The target was the bacterial molybdopterin synthase sulfur carrier subunit.

Target sequence: MVKVHIPQLFRQQAGGATTVEATGTTLREIVADLVRQFPALENRVIDDAGIRPEILLAVGADEAFDANQAVAPGSEVFILPAIAGG

Starting binder: NYLERILEEIKDEFEEILESMDNAEDLKELQRKLRREILKLLKAVLEEYKDDPERMEEMIDRLFDLFEYFTDVIEEKLEKLEQ

Predicted structure:
């Protein structure tokens, strides 16, 4: 189980939740489990090319750049908006 | 609250910088700086409140709100400059 913190940007798509518990061993799997729970999040955080450029993902306090990076059980994942290049 | 004071000082610093900034490259650099600062602050919140999960959640929410506010302001200014 991993606790995922939902930004204001996605609050409506996540049914008003500020945190969501998800399962998975990589960021891609964890986000896929979020999409299973809240389909409106599909391709909003991670897509086929990886982490969306307009999204900051962090595991603990460490920014993540690889959608396939491992995430230990009991970790916290943070989703924030960002400005990609621009 | 020491961390709350730091958040307020960062808010004031960013507002002051944003008022004078009219250059797209500077705004993009400011956003990159904001990203680095938010991660440093998140690390501090996780350590400071590790024994108080309810207070930790409150501080995370405040930090997220602040970051999202400034990100929106920067994005809005960039749109005006690029059009």
């Amino acid at each position: 189980m991993v606790k995922v913190h939902i930004p204001q940007l996605f609050r409506q798509q996540a049914g008003g939740a500020t945190t969501v518990e998800a399962t998975g061993t990589t960021l891609r799997e964890i986000v896929a489990d979020l999409v299973r729970q809240f389909p409106a999040l599909e391709n909003r955080v991670i897509d086929d090319a990886g982490i969306r450029p307009e999204i900051l993902l962090a595991v603990g306090a460490d920014e993540a750049f690889d959608a396939n990076q491992a995430v230990a059980p009991g970790s916290e994942v943070f989703i924030l908006p960002a400005i990609a290049g621009g | 609250n020491y961390l709350e004071r730091i958040l307020e000082e960062i808010k004031d610093e960013f507002e002051e910088i944003l008022e004078s900034m009219d250059n797209a490259e500077d705004l993009k650099e400011l956003q990159r700086k904001l990203r680095r600062e938010i991660l440093k602050l998140l690390k501090a919140v996780l350590e400071e409140y590790k024994d108080d999960p309810e207070r930790m959640e409150e501080m995370i929410d405040r930090l997220f709100d602040l970051f999202e506010y400034f990100t929106d302001v920067i994005e809005e200014k960039l749109e005006k400059l690029e059009q």

All structures and outcomes here came from computer predictions rather than laboratory measurements.

## Design 1: D65N and I74Y

Binder D65 only grazed target Q8, while binder I74 rested against target I83. With D65N and I74Y, predicted binding stayed about level. Both contacts persisted, and binder F64 also reached target I6 and P7, to no evident benefit. The starting binder remained the current lead.

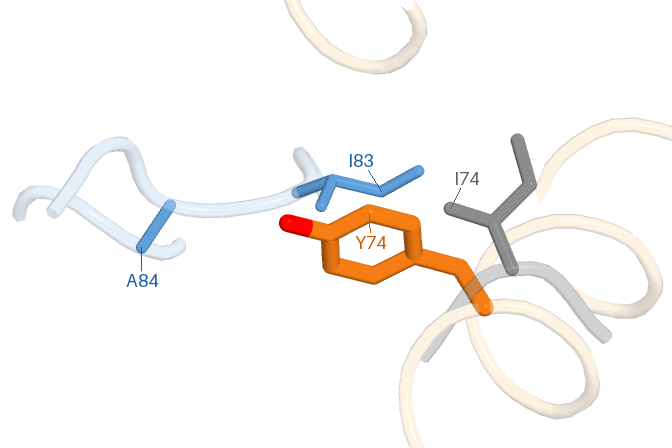
I74Y near target I83 and A84, with the old side chain gray, the new one orange and target residues blue. Dashes in these pictures mark polar contacts in a single prediction; the discussion ignores those that don't recur across predictions.

## Design 2: I38M and L42H

Binder I38 had no consistent partner, whereas L42 lay against target A61 and F78. Introducing I38M and L42H was a predicted setback, and the binder could not be placed reliably. Polar histidine may have suited that nonpolar patch poorly, though I38M could also have contributed.

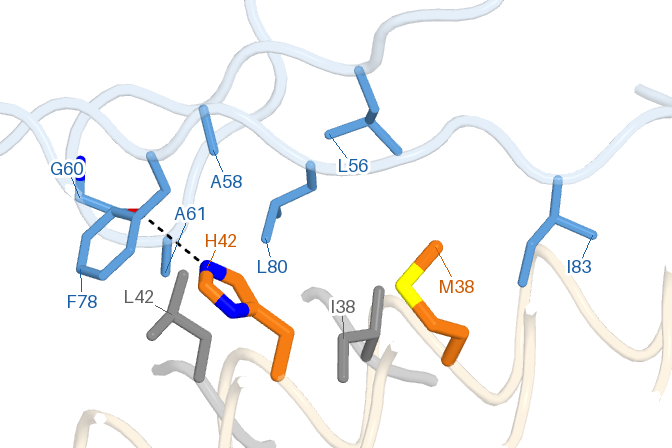
L42H and I38M with target L56, A58, G60, A61, F78, L80 and I83.

## Design 3: L42M and L46F

L42M changed the same leucine, and L46F replaced one touching target G60. This variant was modelled as a weaker binder. M42 kept leucine's partners and F46 added target A61 and F78, but binder E57 lost its salt bridge to target K3. Extra bulk may have shifted the binder.

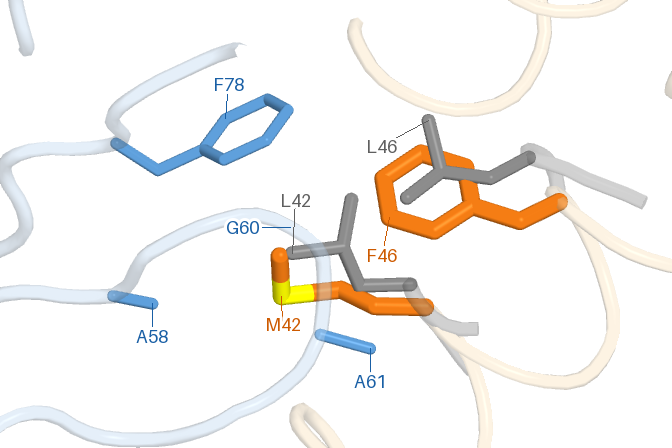
L42M and L46F beside target A58, G60, A61 and F78.

## Design 4: L42V

L42V alone shortened the side chain facing target A61 and F78. Predicted binding was severely impaired, and no dependable pose emerged. Valine is hydrophobic too, so leucine's reach and shape probably mattered. Valine's lower preference for helices may have added to the cost.

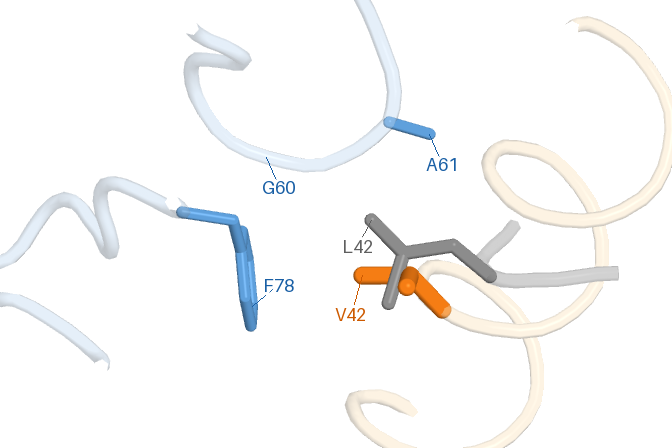
L42V near target G60, A61 and F78.

## Design 5: R35K and K43F

Binder R35 lay against target L56 and formed a salt bridge with target E63, while K43 touched target A61. R35K with K43F sent predicted binding sharply downward, leaving the placement uncertain. Lysine keeps the charge but lacks arginine's broad, flat tip, which may have served both partners. The bulky F43 could equally have been responsible.

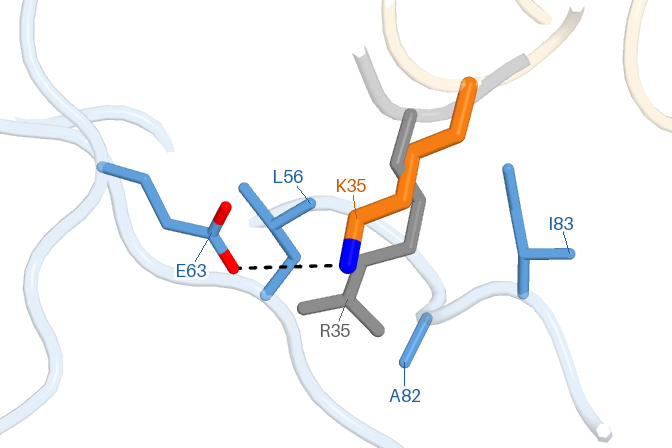
R35K with target L56, E63, A82 and I83.

## Design 6: L42F and F67L

L42F enlarged the residue against target A61 and F78, and F67L shrank one against target L80 and P81. The pair was a setback for computed binding and gave no trustworthy pose. Crowding at the first site or lost packing at the second could explain it.

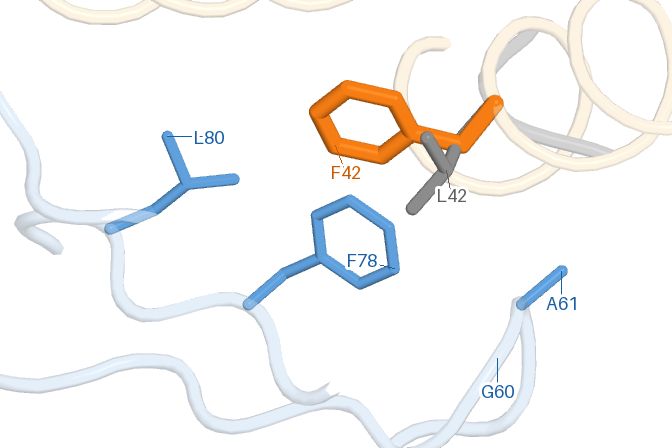
L42F overlaid on the current lead's pose, with target G60, A61, F78 and L80.

## Design 7: E75Y

E75Y replaced a glutamate resting on target I83. The variant was predicted to bind about as well as the current lead and was not kept. Y75 only brushed I83, suggesting that close packing here was dispensable.

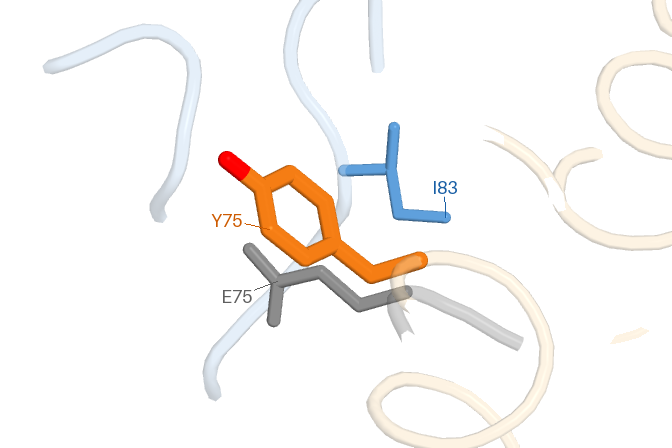
E75Y beside target I83.

## Design 8: L42Y and T71D

L42Y altered the contact with target A61 and F78, while T71D replaced a threonine touching target A82. Modelled binding was much worse, with no reliable placement. Both substitutions brought more polar groups toward nonpolar surfaces, where shedding water was probably costly.

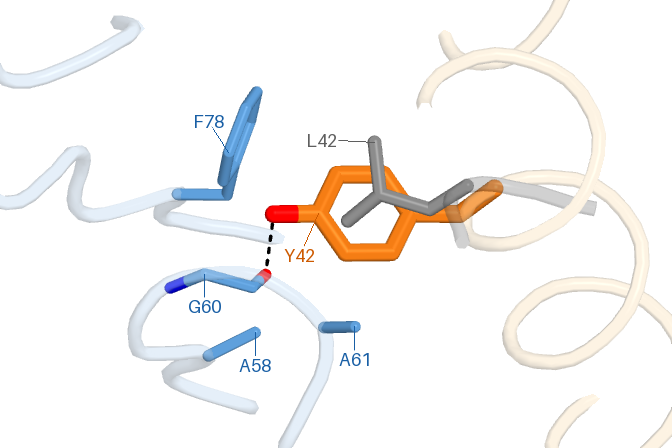
L42Y near target A58, G60, A61 and F78.

## Design 9: K28L and L39F

Binder K28 made no lasting contact, and L39 leaned on target E63. K28L with L39F moved predicted binding downward. L28 found no stable partner either. F39 added target L56 and A58, but binder F67 lost target P81, so the larger ring may have disturbed packing elsewhere.

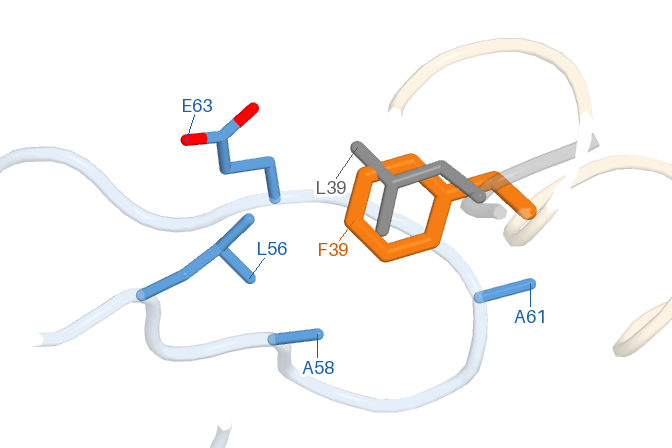
L39F with target L56, A58, A61 and E63.

## Design 10: L46I and L78T

Binder L46 touched target G60, and L78 touched target I83. Introducing L46I and L78T was a major predicted setback, and the pose became uncertain. Both new residues branch close to the backbone, which may have spoiled the fit, and threonine also offers less hydrophobic surface.

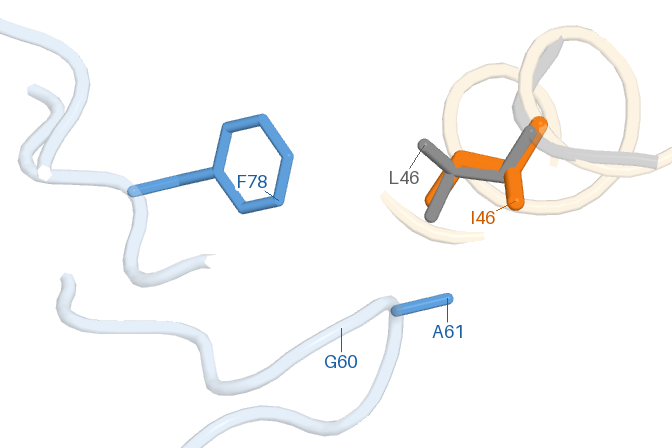
L46I near target G60, A61 and F78.

## Design 11: I60V and E68I

Binder I60 sat against target F78. Binder E68 contacted target P7, Q8 and P81 and hydrogen-bonded to the backbone of target Q8 and L9. With I60V and E68I, the model indicated a much poorer binder and could not settle its position. Isoleucine's side chain cannot make those hydrogen bonds, a plausible cause, although the shorter V60 may also have hurt.

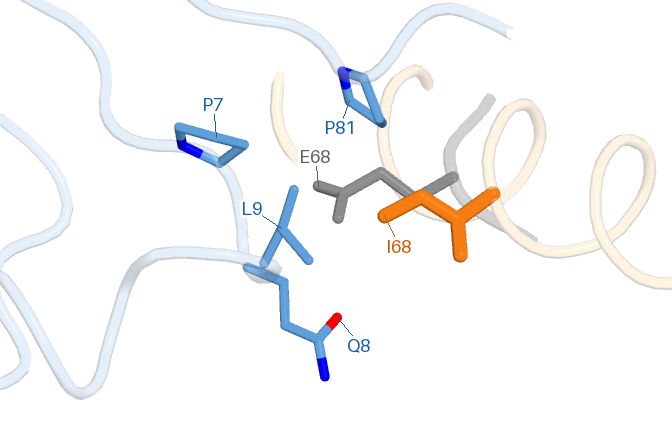
E68I facing target P7, Q8, L9 and P81.

## Design 12: K28Y

K28Y replaced the lysine that lacked a regular target partner. Predicted binding improved, and this became the current lead. Y28 lay against I83, G85 and G86 in the target's C-terminal tail. Glycines leave the backbone accessible to a flat ring, which probably explains why tyrosine engaged where leucine had not.

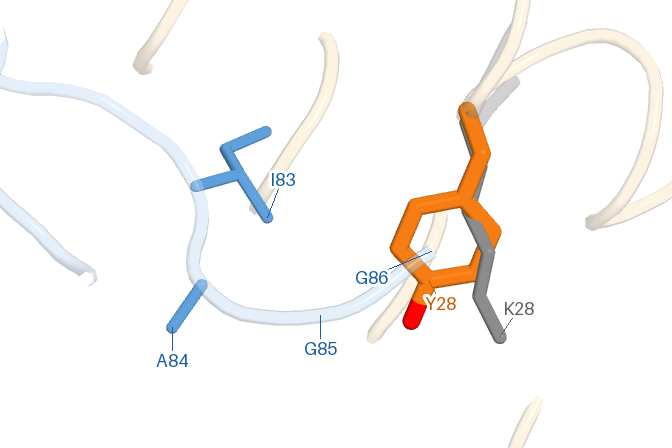
K28Y beside target I83, A84, G85 and G86.

## Design 13: D72S and E75Q

Binder D72 had no persistent contact, while E75 rested on target I83. D72S with E75Q raised predicted binding greatly, and both joined K28Y in the current lead. S72 stayed unengaged, Q75 kept I83, and binder F64 gained target H5. These small changes hardly explained the gain. Removing two negative charges may have helped, though removing the one at position 75 through E75Y had made little difference.

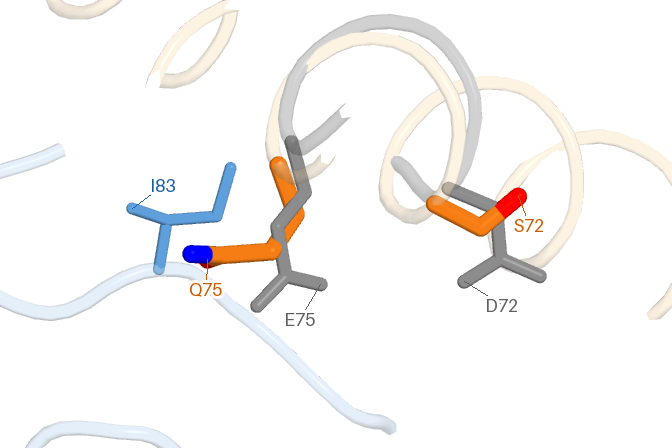
E75Q and D72S with target I83.

## Design 14: E68S and L78Y

E68S replaced the glutamate bonded to the backbone of target Q8 and L9, and L78Y replaced a leucine that had originally touched target I83. Together they were a large setback for predicted binding.

S68 merely skimmed target P81, and Y78 had no consistent partner. Binder Y28 lost target I83 and binder R32 lost target G86, while a new salt bridge from binder D61 to target R11 did not compensate. Serine was probably too short to preserve the hydrogen bonds, but L78Y may have shared the blame.

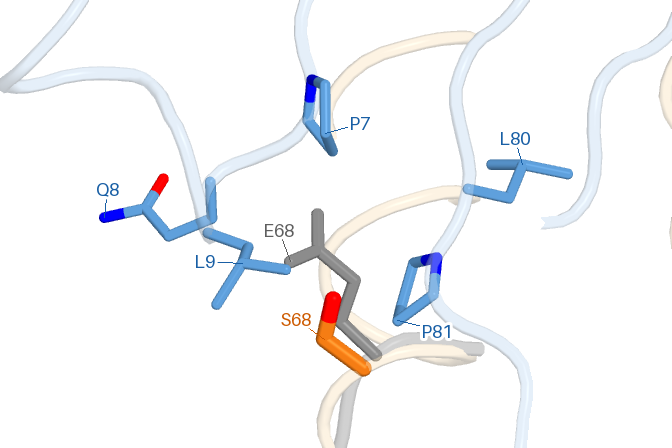
E68S near target P7, Q8, L9, L80 and P81.

## Design 15: Q31G and F64I

Binder Q31 touched target I83 and G86, while F64 spanned target H5, I6, P7, F78 and L80. The Q31G and F64I variant was predicted to roughly match the current lead and was set aside. G31 hardly reached I83, I64 kept only L80, and binder R32 lost target G86. The contacts did not explain why so much packing could be spared.

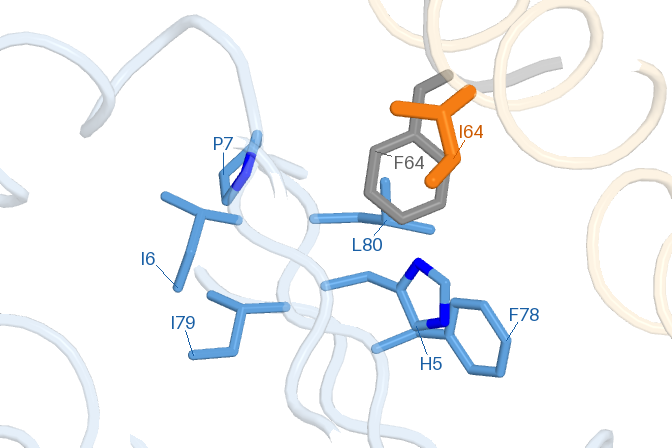
F64I with target H5, I6, P7, F78, I79 and L80.

## Design 16: Q31G and F67Y

Q31G again removed the side chain against target I83 and G86, alongside F67Y, whose phenylalanine now touched target L56 and L80. Predicted binding improved, and both substitutions were kept.

Y67 lay against target L80 and P81 and hydrogen-bonded to the P81 backbone. G31 only grazed target I83, binder R32 lost target G86, and binder T71 lost target A82 and I83. Tyrosine's hydroxyl plausibly helped by adding a polar anchor while the ring kept packing, but neither substitution was tested alone.

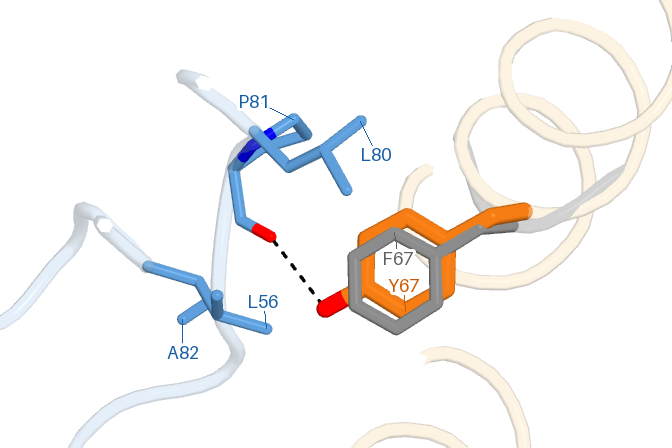
F67Y beside target L56, L80, P81 and A82.

## What the predictions favored

The best design carried K28Y, Q31G, F67Y, D72S and E75Q. Its interface was confidently modelled, and its predicted binding was far better than the starting binder's.

Final binder: NYLERILEEIKDEFEEILESMDNAEDLYELGRKLRREILKLLKAVLEEYKDDPERMEEMIDRLFDLYEYFTSVIQEKLEKLEQ

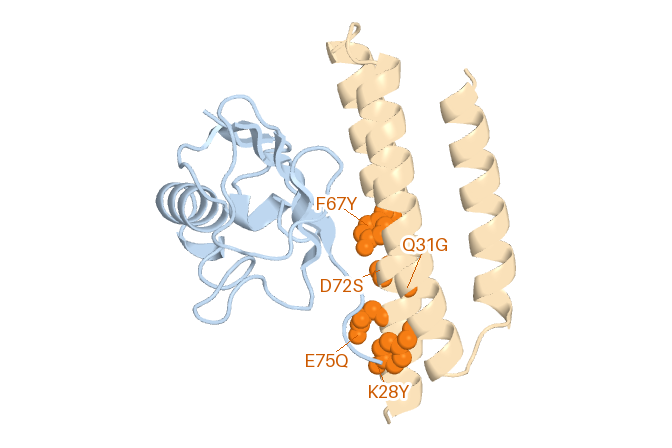
The final complex, with the target pale blue, the binder pale orange and side chains that differ from the start as orange spheres.

The predictions favored hydrophobic binder residues around target G60, A61, F78 and L80, namely L42, L46, I60 and F64. Leucine at 42 had the clearest support, since every design replacing it fared worse, whereas position 64 tolerated isoleucine alongside Q31G. At the target's tail, they favored binder Y28 against I83, G85 and G86, with binder I74 also covering I83.

The preferred polar anchors were binder R35 paired with target E63, E68 reaching the backbone of target Q8 and L9, and Y67 bonded to the backbone of target P81. Neutral residues at binder positions 72 and 75 were favored as a pair.

The changes to avoid were replacing L42 and, on the less certain evidence of paired substitutions, replacing R35, E68 or L78, putting aspartate at 71, or adding bulky rings at 39, 43 or 46. Extra contacts alone did not guarantee better predicted binding.